# Replacements in a nanobody against a CoA-binding domain-containing protein

The target was a CoA-binding domain-containing protein from Bacillota. Its site consisted of two helical stretches and their adjoining loops, with a mix of polar side chains, hydrophobic ones and accessible backbone. The binder was a 116-residue nanobody (VHH), numbered here sequentially along its chain.

Target sequence: MTIKDALAEKVWAVIGATHKTDKFGYKIYKCLKEHGYEVYPVNPNVESIDGDTCYPSLSALPVVPSVVDFVVPEAAGLAAIDECKQLGIKMIWLQPGADKPAVLAKAQEVGLDYIQDCVLVQLP

Starting nanobody: QVQLVESGGGLVQPRGSLRLSCAASGFTFSKYGMSWYRQAPGKEREMVSTIIANGKYKNYSDSVKGRFTISRDNAKNTVYLHMNSLKPEDTAVYYCNAIAAGLFPWGQGTQVTVSS

Predicted starting complex, target first:
């Protein structure tokens, strides 16, 4: 699976999206939204981002996303991989800092396709 | 306090049917996906089926596809597992839980025994 394959998918979720405009979670969410993706923000500690509903988990979303973008610490990333497996989600995008060795190992173990890259670089 | 109370288990003949219920409280049920799990003696707990919060997407393990149906009633804070065409290998304690990063406690489960 390639970067091009992931960027061709319409429905995304961003785990670690936030309302704090100086954080990567905000910038990544807005970047995807501004480039025309159907993107859902996920953060258990945030109710909304710029008036858009923020969901507490992947399973709370109204649809199942094709790609899940990870902008979270290791522990949250490991838990999110389990949720992806439970929901049948097959593609994840690991932002810089979310791609710790344990997260990579778990993604491989459960059979997820993953990309290690930054959406802000790929969608300027 | 999160509580998950499973019920509806019992002893059933092969090819029989059962309907399990899971009553949830202590959290906003409609905001969480739910899964059913089972654990046979000497085996690890395994996922059986998953349903997202709005009920529009469902997933099943290969061992139960076509035989089991998951559903939910958000007005009653309840998730169900309709089990058809039961086999002796379906014998287990069945548990529900929310998809909440492993943070919610387990209920007592409900025993399903399919006679041989």
């Amino acid at each position: 699976m390639t970067i091009k394959d992931a960027l061709a998918e319409k429905v995304w979720a961003v785990i670690g999206a936030t309302h704090k405009t100086d954080k990567f979670g905000y910038k990544i969410y807005k970047c995807l939204k501004e480039h025309g993706y159907e993107v859902y923000p996920v953060n258990p500690n945030v109710e909304s981002i710029d008036g858009d509903t923020c969901y507490p988990s992947l399973s709370a979303l109204p649809v199942v996303p094709s790609v899940v973008d990870f902008v979270v610490p290791e522990a949250a990333g490991l838990a999110a991989i389990d949720e992806c497996k439970q929901l049948g989600i097959k593609m994840i995008w690991l932002q810089p800092g979310a791609d710790k060795p344990a997260v990579l190992a778990k993604a491989q173990e459960v059979g997820l396709d993953y990309i290690q890259d930054c959406v802000l670089v790929q969608l300027p | 306090q999160v509580q998950l109370v499973e019920s509806g288990g019992g002893l059933v003949q092969p090819r029989g049917s059962l309907r399990l219920s899971c009553a949830a409280s202590g959290f906003t049920f409609s905001k969480y996906g739910m899964s059913w799990y089972r654990q046979a003696p000497g085996k690890e707990r395994e996922m059986v089926s998953t349903i997202i919060a709005n009920g529009k997407y469902k997933n099943y393990s290969d061992s139960v596809k076509g035989r089991f149906t998951i559903s939910r009633d958000n007005a009653k804070n309840t998730v169900y597992l309709h089990m058809n065409s039961l086999k002796p290998e379906d014998t287990a304690v069945y548990y529900c839980n929310a998809i909440a990063a492993g943070l919610f406690p387990w209920g007592q489960g409900t025993q399903v025994t399919v006679s041989s």

All structures and effects on binding described here were computed, and however believable, they remain unmeasured predictions.

At the start, the nanobody's Gly33 and Ala53 hydrogen-bonded through their backbones to target Ser59, with binder Ile52 and Ile99 packed alongside. Binder Tyr37 and Asn59 bonded to target Gln86, and binder Asn54 to the backbone of target Pro62. Each variant was made from the best design up to that point, called the parent, and compared with it.

## Y57L and I99Q

This pair ranked far worse than the starting design. In CDR2, Tyr57 had rested on target Val64 and hydrogen-bonded to the backbone of target Leu87, while Ile99 in CDR3 lay against target Ser59 and Glu83. The variant had no reliable docked structure. Leucine cannot form a side-chain hydrogen bond, and glutamine makes a nonpolar contact polar, so either could have been responsible.

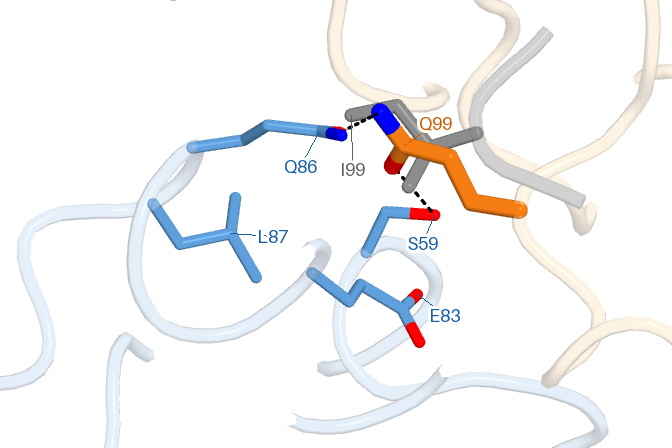
I99Q near target Ser59, Glu83, Gln86 and Leu87, with the old side chain gray, the new one orange and target residues blue. Throughout, dashed lines are the polar contacts of just the one model drawn; some don't hold up in repeat predictions, and the text doesn't count them.

## A101G

Predicted affinity fell sharply with A101G. The backbone of Ala101 in CDR3 had hydrogen-bonded to target Glu83, and with glycine the complex could not be modelled with confidence. Glycine has the same backbone groups but more freedom, so it may have loosened the loop that presented them.

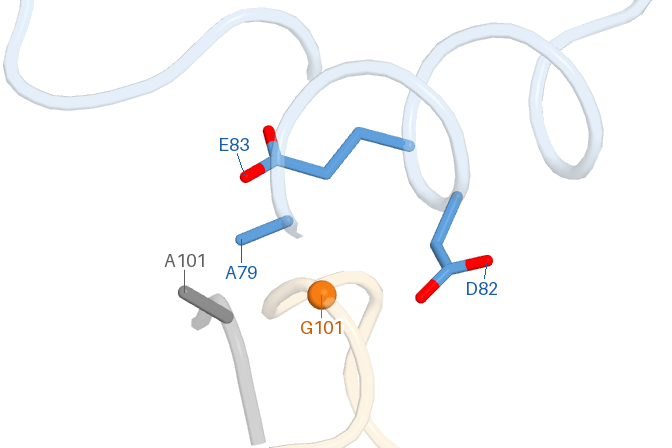
A101G beside target Ala79, Asp82 and Glu83.

## Y57E

The modelled interface improved with Y57E. Binder Glu57 kept tyrosine's contact with target Val64, added one with Val63, and hydrogen-bonded to the backbone of Val64 instead of Leu87. Glutamate probably suited this loop because its methylenes can lie against valines while its carboxylate accepts a bond from a backbone NH. This variant became the parent.

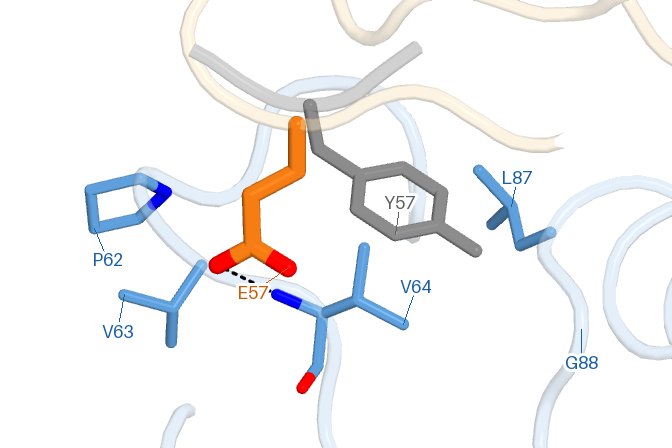
Y57E with target Pro62, Val63, Val64 and Leu87.

## I99V and G102Y

Together, these CDR3 replacements scored far above the parent. Ile99 had by now been touching target Ser59, Glu83, Gln86 and Leu87, and the shorter valine kept all but Leu87. Gly102 had made no lasting contact, whereas Tyr102 leaned on target Ala79. The ring supplied new packing surface and valine may have fitted more easily, but their shares could not be separated here. Both were carried forward.

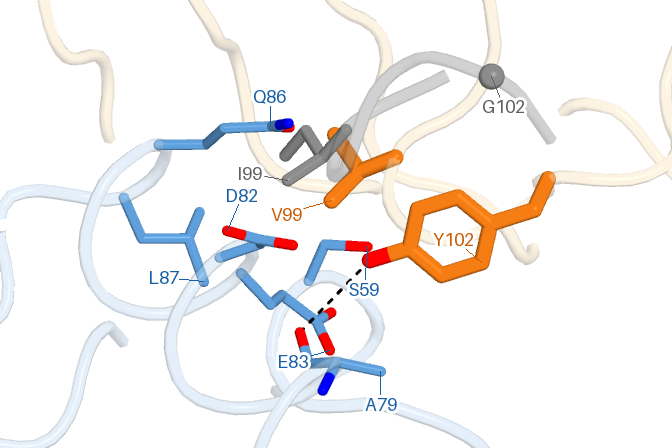
I99V and G102Y with target Ser59, Ala79, Glu83, Gln86 and Leu87.

## T50E and V99I

The variant carrying T50E and V99I ranked far below the parent and had no dependable pose. Thr50 in CDR2 had packed against target Gln86 and hydrogen-bonded to its backbone. Glutamate may have been too long there, and its charge suits backbone carbonyls poorly. However, restoring isoleucine also added bulk beside the same glutamine, so the cause stayed ambiguous.

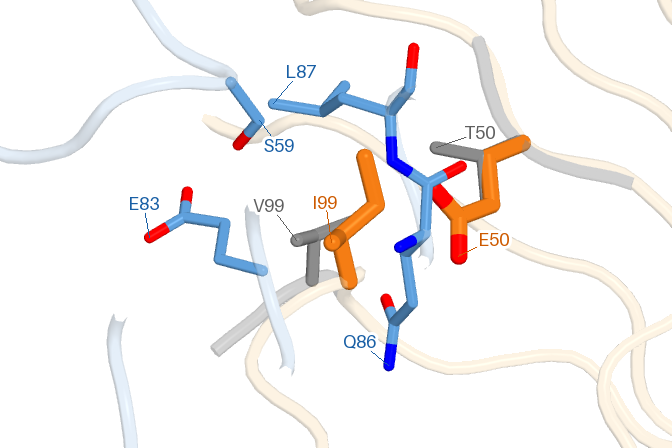
T50E and V99I laid onto the parent's pose, near target Ser59, Glu83, Gln86 and Leu87.

## I52Y

I52Y was expected to reduce affinity greatly. Ile52 in CDR2 had nestled against target Ser59 and Val63, and no convincing complex emerged with tyrosine. A long, rigid ring probably could not fit a space shaped around a compact, branched side chain.

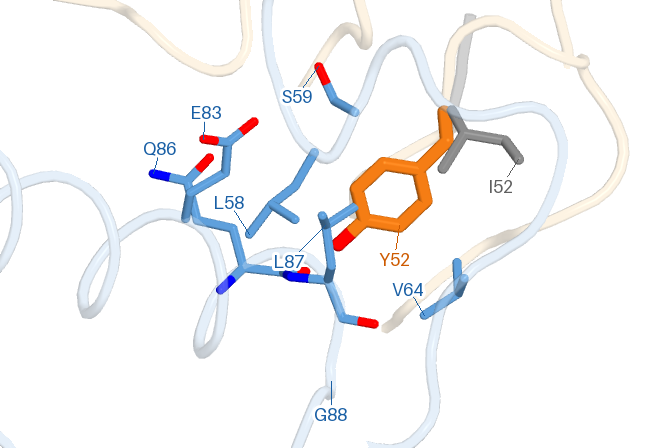
I52Y superposed on the parent's pose, with target Ser59, Val64, Gln86 and Leu87.

## I52V and A53V

With valine at both CDR2 positions, the modelled interface deteriorated badly, leaving the placement uncertain. The first replacement trimmed the side chain touching target Ser59 and Val63. The second put a branch beside the backbone-to-backbone bond between binder Ala53 and target Ser59. Lost packing, crowding or both could explain the result.

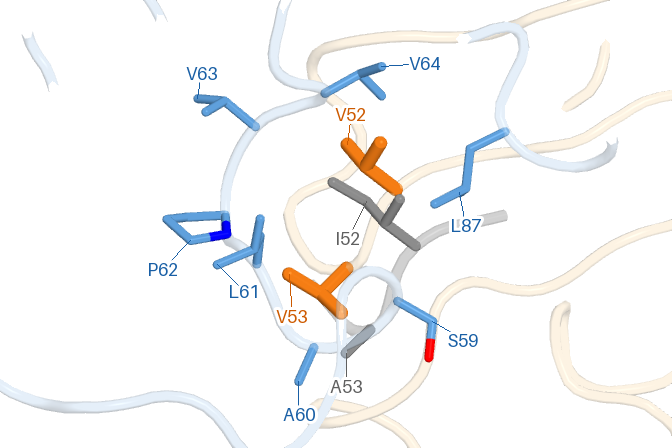
I52V and A53V beside target Ser59, Ala60, Pro62 and Val63.

## T50K

On its own, T50K scored far below the parent. Threonine's packing and backbone bond at target Gln86 gave way to an unresolved binding mode. Lysine can donate hydrogen bonds too, but only at the end of a long, charged chain. Alongside the glutamate variant, this suggested a shortage of room rather than a preference for either charge.

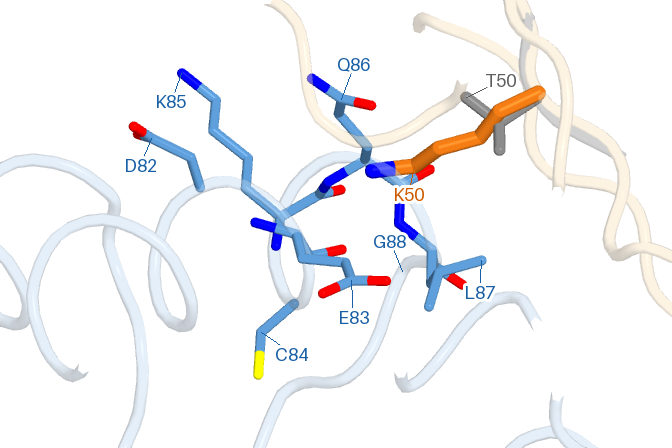
T50K placed on the parent's pose, near target Lys85, Gln86 and Leu87.

## S35Y and Y102F

Predicted affinity dropped steeply for this pair, and the nanobody could not be positioned reliably. Ser35 in CDR1 had hydrogen-bonded to target Gln86, and tyrosine would carry its hydroxyl much farther out. Phenylalanine at binder position 102 retained the ring that had touched target Ala79. That made S35Y the likelier cause, although neither was tested alone.

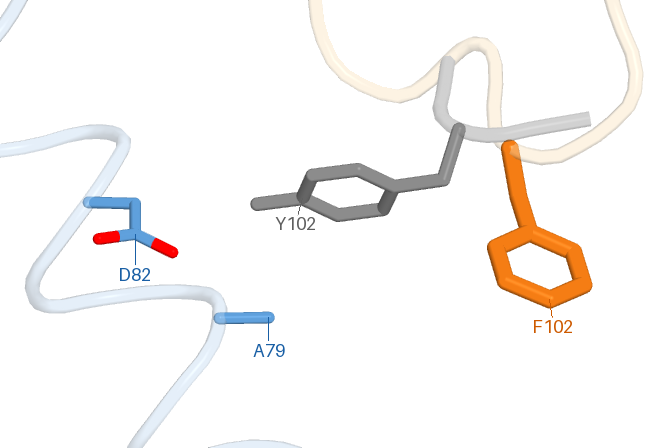
Y102F overlaid on the parent's pose, beside target Ala79 and Asp82.

## G33D and A100R

These replacements ranked much worse, with no trustworthy model of the complex. Gly33 in CDR1 had bonded through its backbone to target Ser59, a close approach that aspartate might obstruct. Ala100 in CDR3 had only grazed target Glu83. Arginine could in principle pair with that acid, but any such benefit went unseen in this combination.

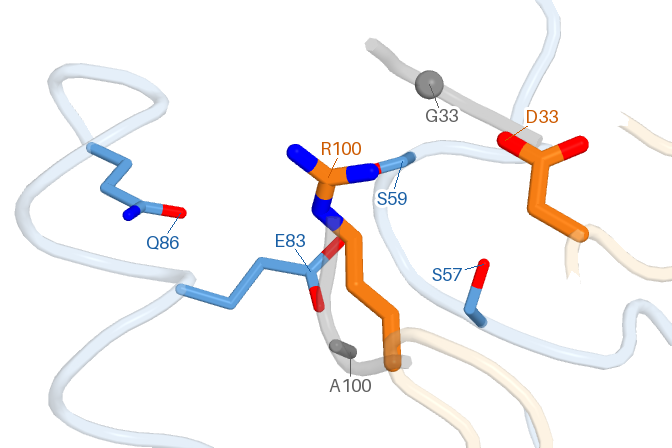
G33D and A100R with target Ser57, Ser59, Glu83 and Gln86.

## I52V and V99T

The modelled interface became far poorer with I52V and V99T, and no pose was well supported. Both binder positions had packed on target Ser59. Valine shortened the reach toward target Val63, while threonine swapped a methyl for a hydroxyl at the position touching target Glu83 and Gln86. Either loss of nonpolar surface may have mattered.

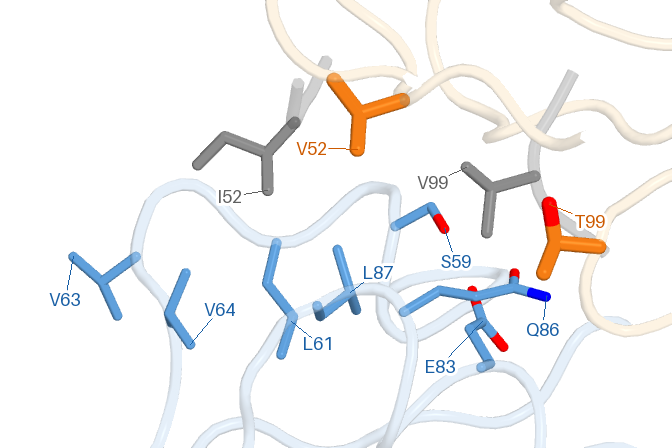
I52V and V99T near target Ser59, Val63, Glu83 and Gln86.

## I52G and V99A

This variant was expected to reduce affinity substantially, and its docking was uncertain. Glycine removed the side chain lying on target Ser59 and Val63, and alanine cut back the one against Ser59, Glu83 and Gln86. Together they probably left the interface underfilled.

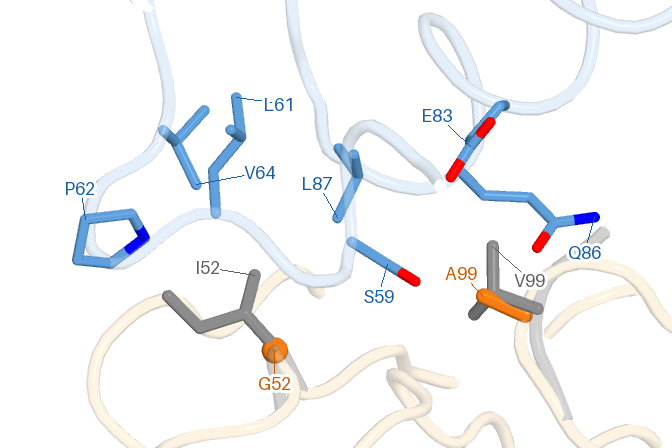
I52G and V99A laid onto the parent's pose, with target Ser59, Val64, Glu83 and Gln86.

## G33S and V99Y

G33S with V99Y scored far lower than the parent. Both added bulk near target Ser59, where binder Gly33 had made its backbone bond and Val99 had packed. Crowding was a reasonable inference, but with no credible pose it could not be assigned to either replacement.

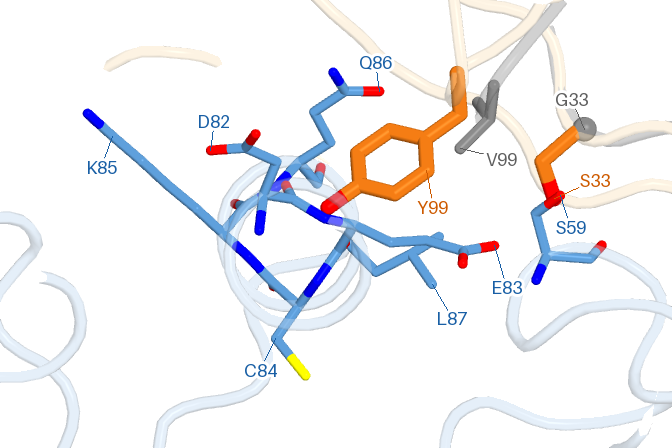
G33S and V99Y superposed on the parent's pose, near target Ser59, Glu83, Gln86 and Leu87.

## I52S

Predicted affinity fell a long way with I52S, and no settled binding mode remained. Small, polar serine presumably could not replace isoleucine's packing on target Ser59 and Val63. Since tyrosine alone had also fared badly, the position appeared to need a hydrophobic side chain of closely matched shape.

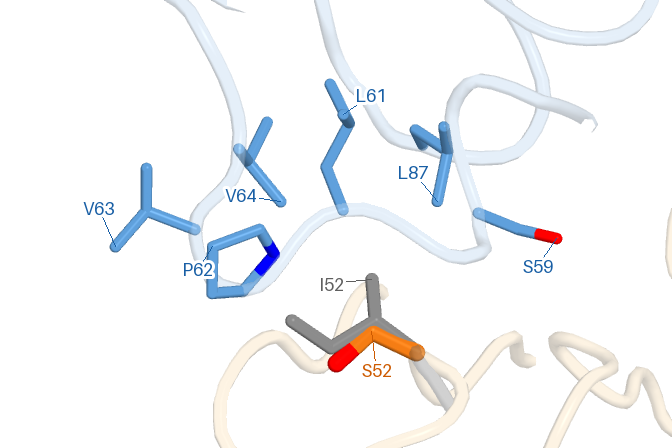
I52S placed on the parent's pose, beside target Ser59, Pro62, Val63 and Val64.

## K56R and A101G

This combination ranked better than the parent. Neither position 56 in CDR2 nor 101 in CDR3 held a persistent target contact, before or after. Nearby, however, binder Ala100 gained packing on target Gln86, and binder Tyr102 gained it on target Ser57 and Glu83.

A101G had done poorly in the starting design, where Ala101 bonded to target Glu83. That bond was absent from this parent, so glycine's flexibility may now have let its neighbours settle. A contribution from arginine could not be excluded, and both replacements were kept.

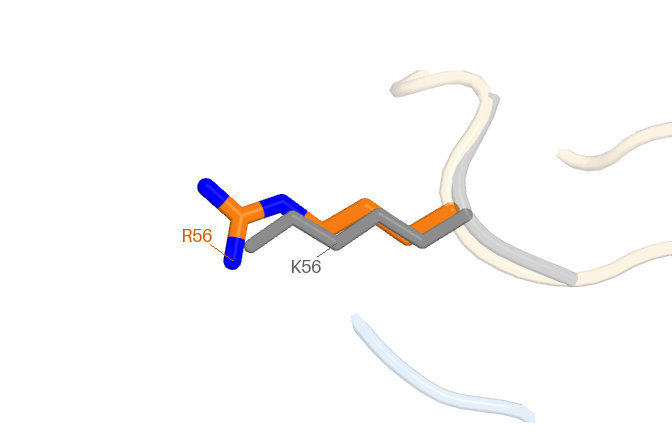
K56R, with no target residue close enough to be drawn.

## K31I

The modelled interface deteriorated severely with K31I, to the point that no pose could be trusted. Lys31 in CDR1 had merely brushed target Ala60, so the contacts did not explain an effect this large.

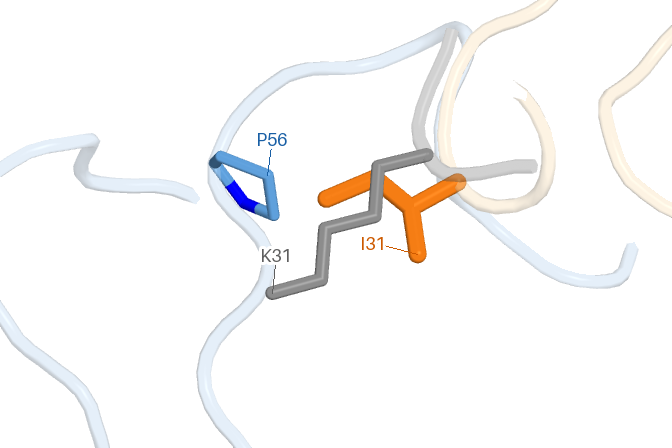
K31I near target Pro56.

## G33N

G33N scored far beneath the parent and yielded no reliable complex. Unlike the aspartate and serine variants, it tested binder position 33 alone. All three were consistent with the backbone bond to target Ser59 leaving little room for a side chain.

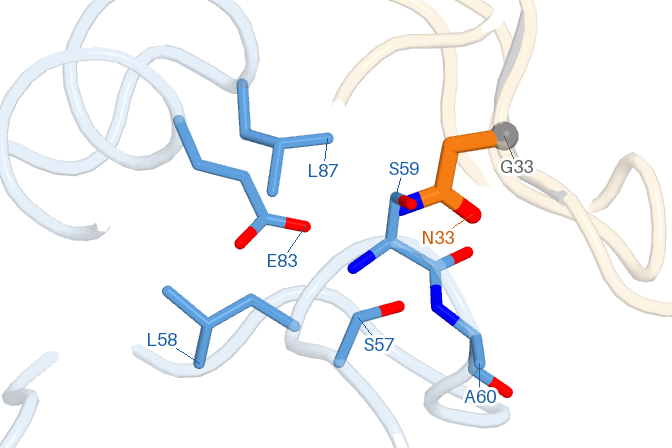
G33N overlaid on the parent's pose, with target Ser57, Ser59, Ala60 and Glu83.

## Y102G

Returning position 102 to glycine was expected to reduce affinity markedly. Tyrosine's packing on target Ser57 and Glu83 vanished, and glycine made no stable contact. Binder Ser35 also lost its hydrogen bond to target Gln86, and binder Tyr37 and Met47 their packing on it. The ring therefore seemed to help seat the whole nanobody.

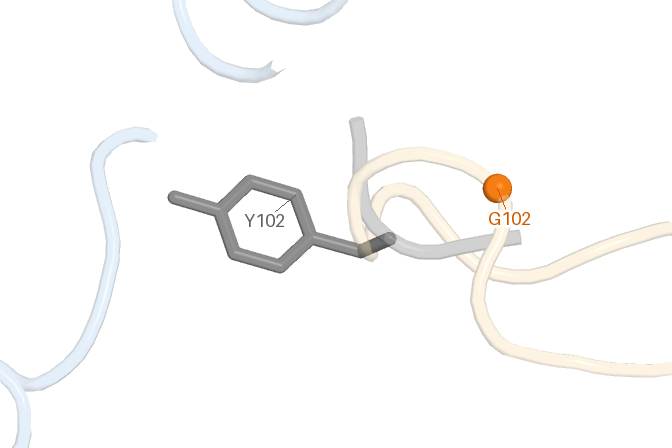
Y102G with the parent laid onto the variant's pose and no target residue near enough to be drawn.

## The final design and what the target wants

The best design carried K56R, Y57E, I99V, A101G and G102Y. It ranked far better than the start and had a confidently predicted interface.

Final nanobody: QVQLVESGGGLVQPRGSLRLSCAASGFTFSKYGMSWYRQAPGKEREMVSTIIANGREKNYSDSVKGRFTISRDNAKNTVYLHMNSLKPEDTAVYYCNAVAGYLFPWGQGTQVTVSS

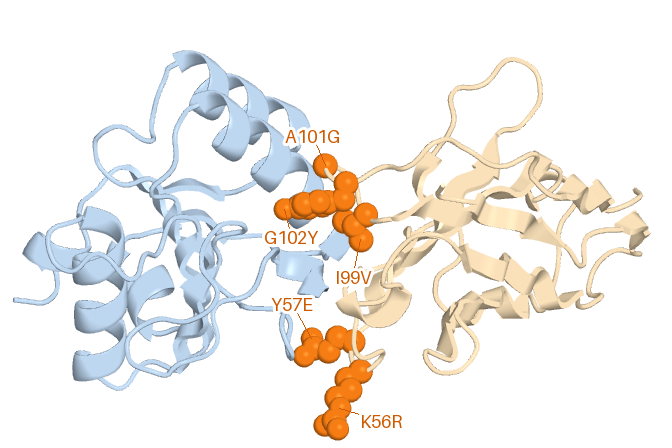
The whole final complex, with the target pale blue, the binder pale orange and the side chains that differ from the start as orange spheres.

The predictions favored a close fit around target Ser59 and Gln86. At Ser59, that meant backbone bonds from binder Gly33 and Ala53, with isoleucine at 52 and a compact hydrophobic residue such as valine at 99. Gln86 was enclosed by binder Ser35, Tyr37, Met47, Thr50, Asn59, Val99 and Ala100, with short polar side chains retained at 35 and 50.

Along the target's Pro62 to Val64 loop, the models favored side chains that bond to backbone, namely binder Asn54 and Glu57. In CDR3 they favored tyrosine at 102 against target Ser57 and Glu83, while glycine at 101 suited only the later design, where it came with Arg56.

The predictions argued against adding a side chain at binder position 33, a long charged residue at 50, a bulky aromatic or small polar one at 52, and losing the ring at 102. They also disfavored isoleucine in place of Lys31, despite that residue's faint contact.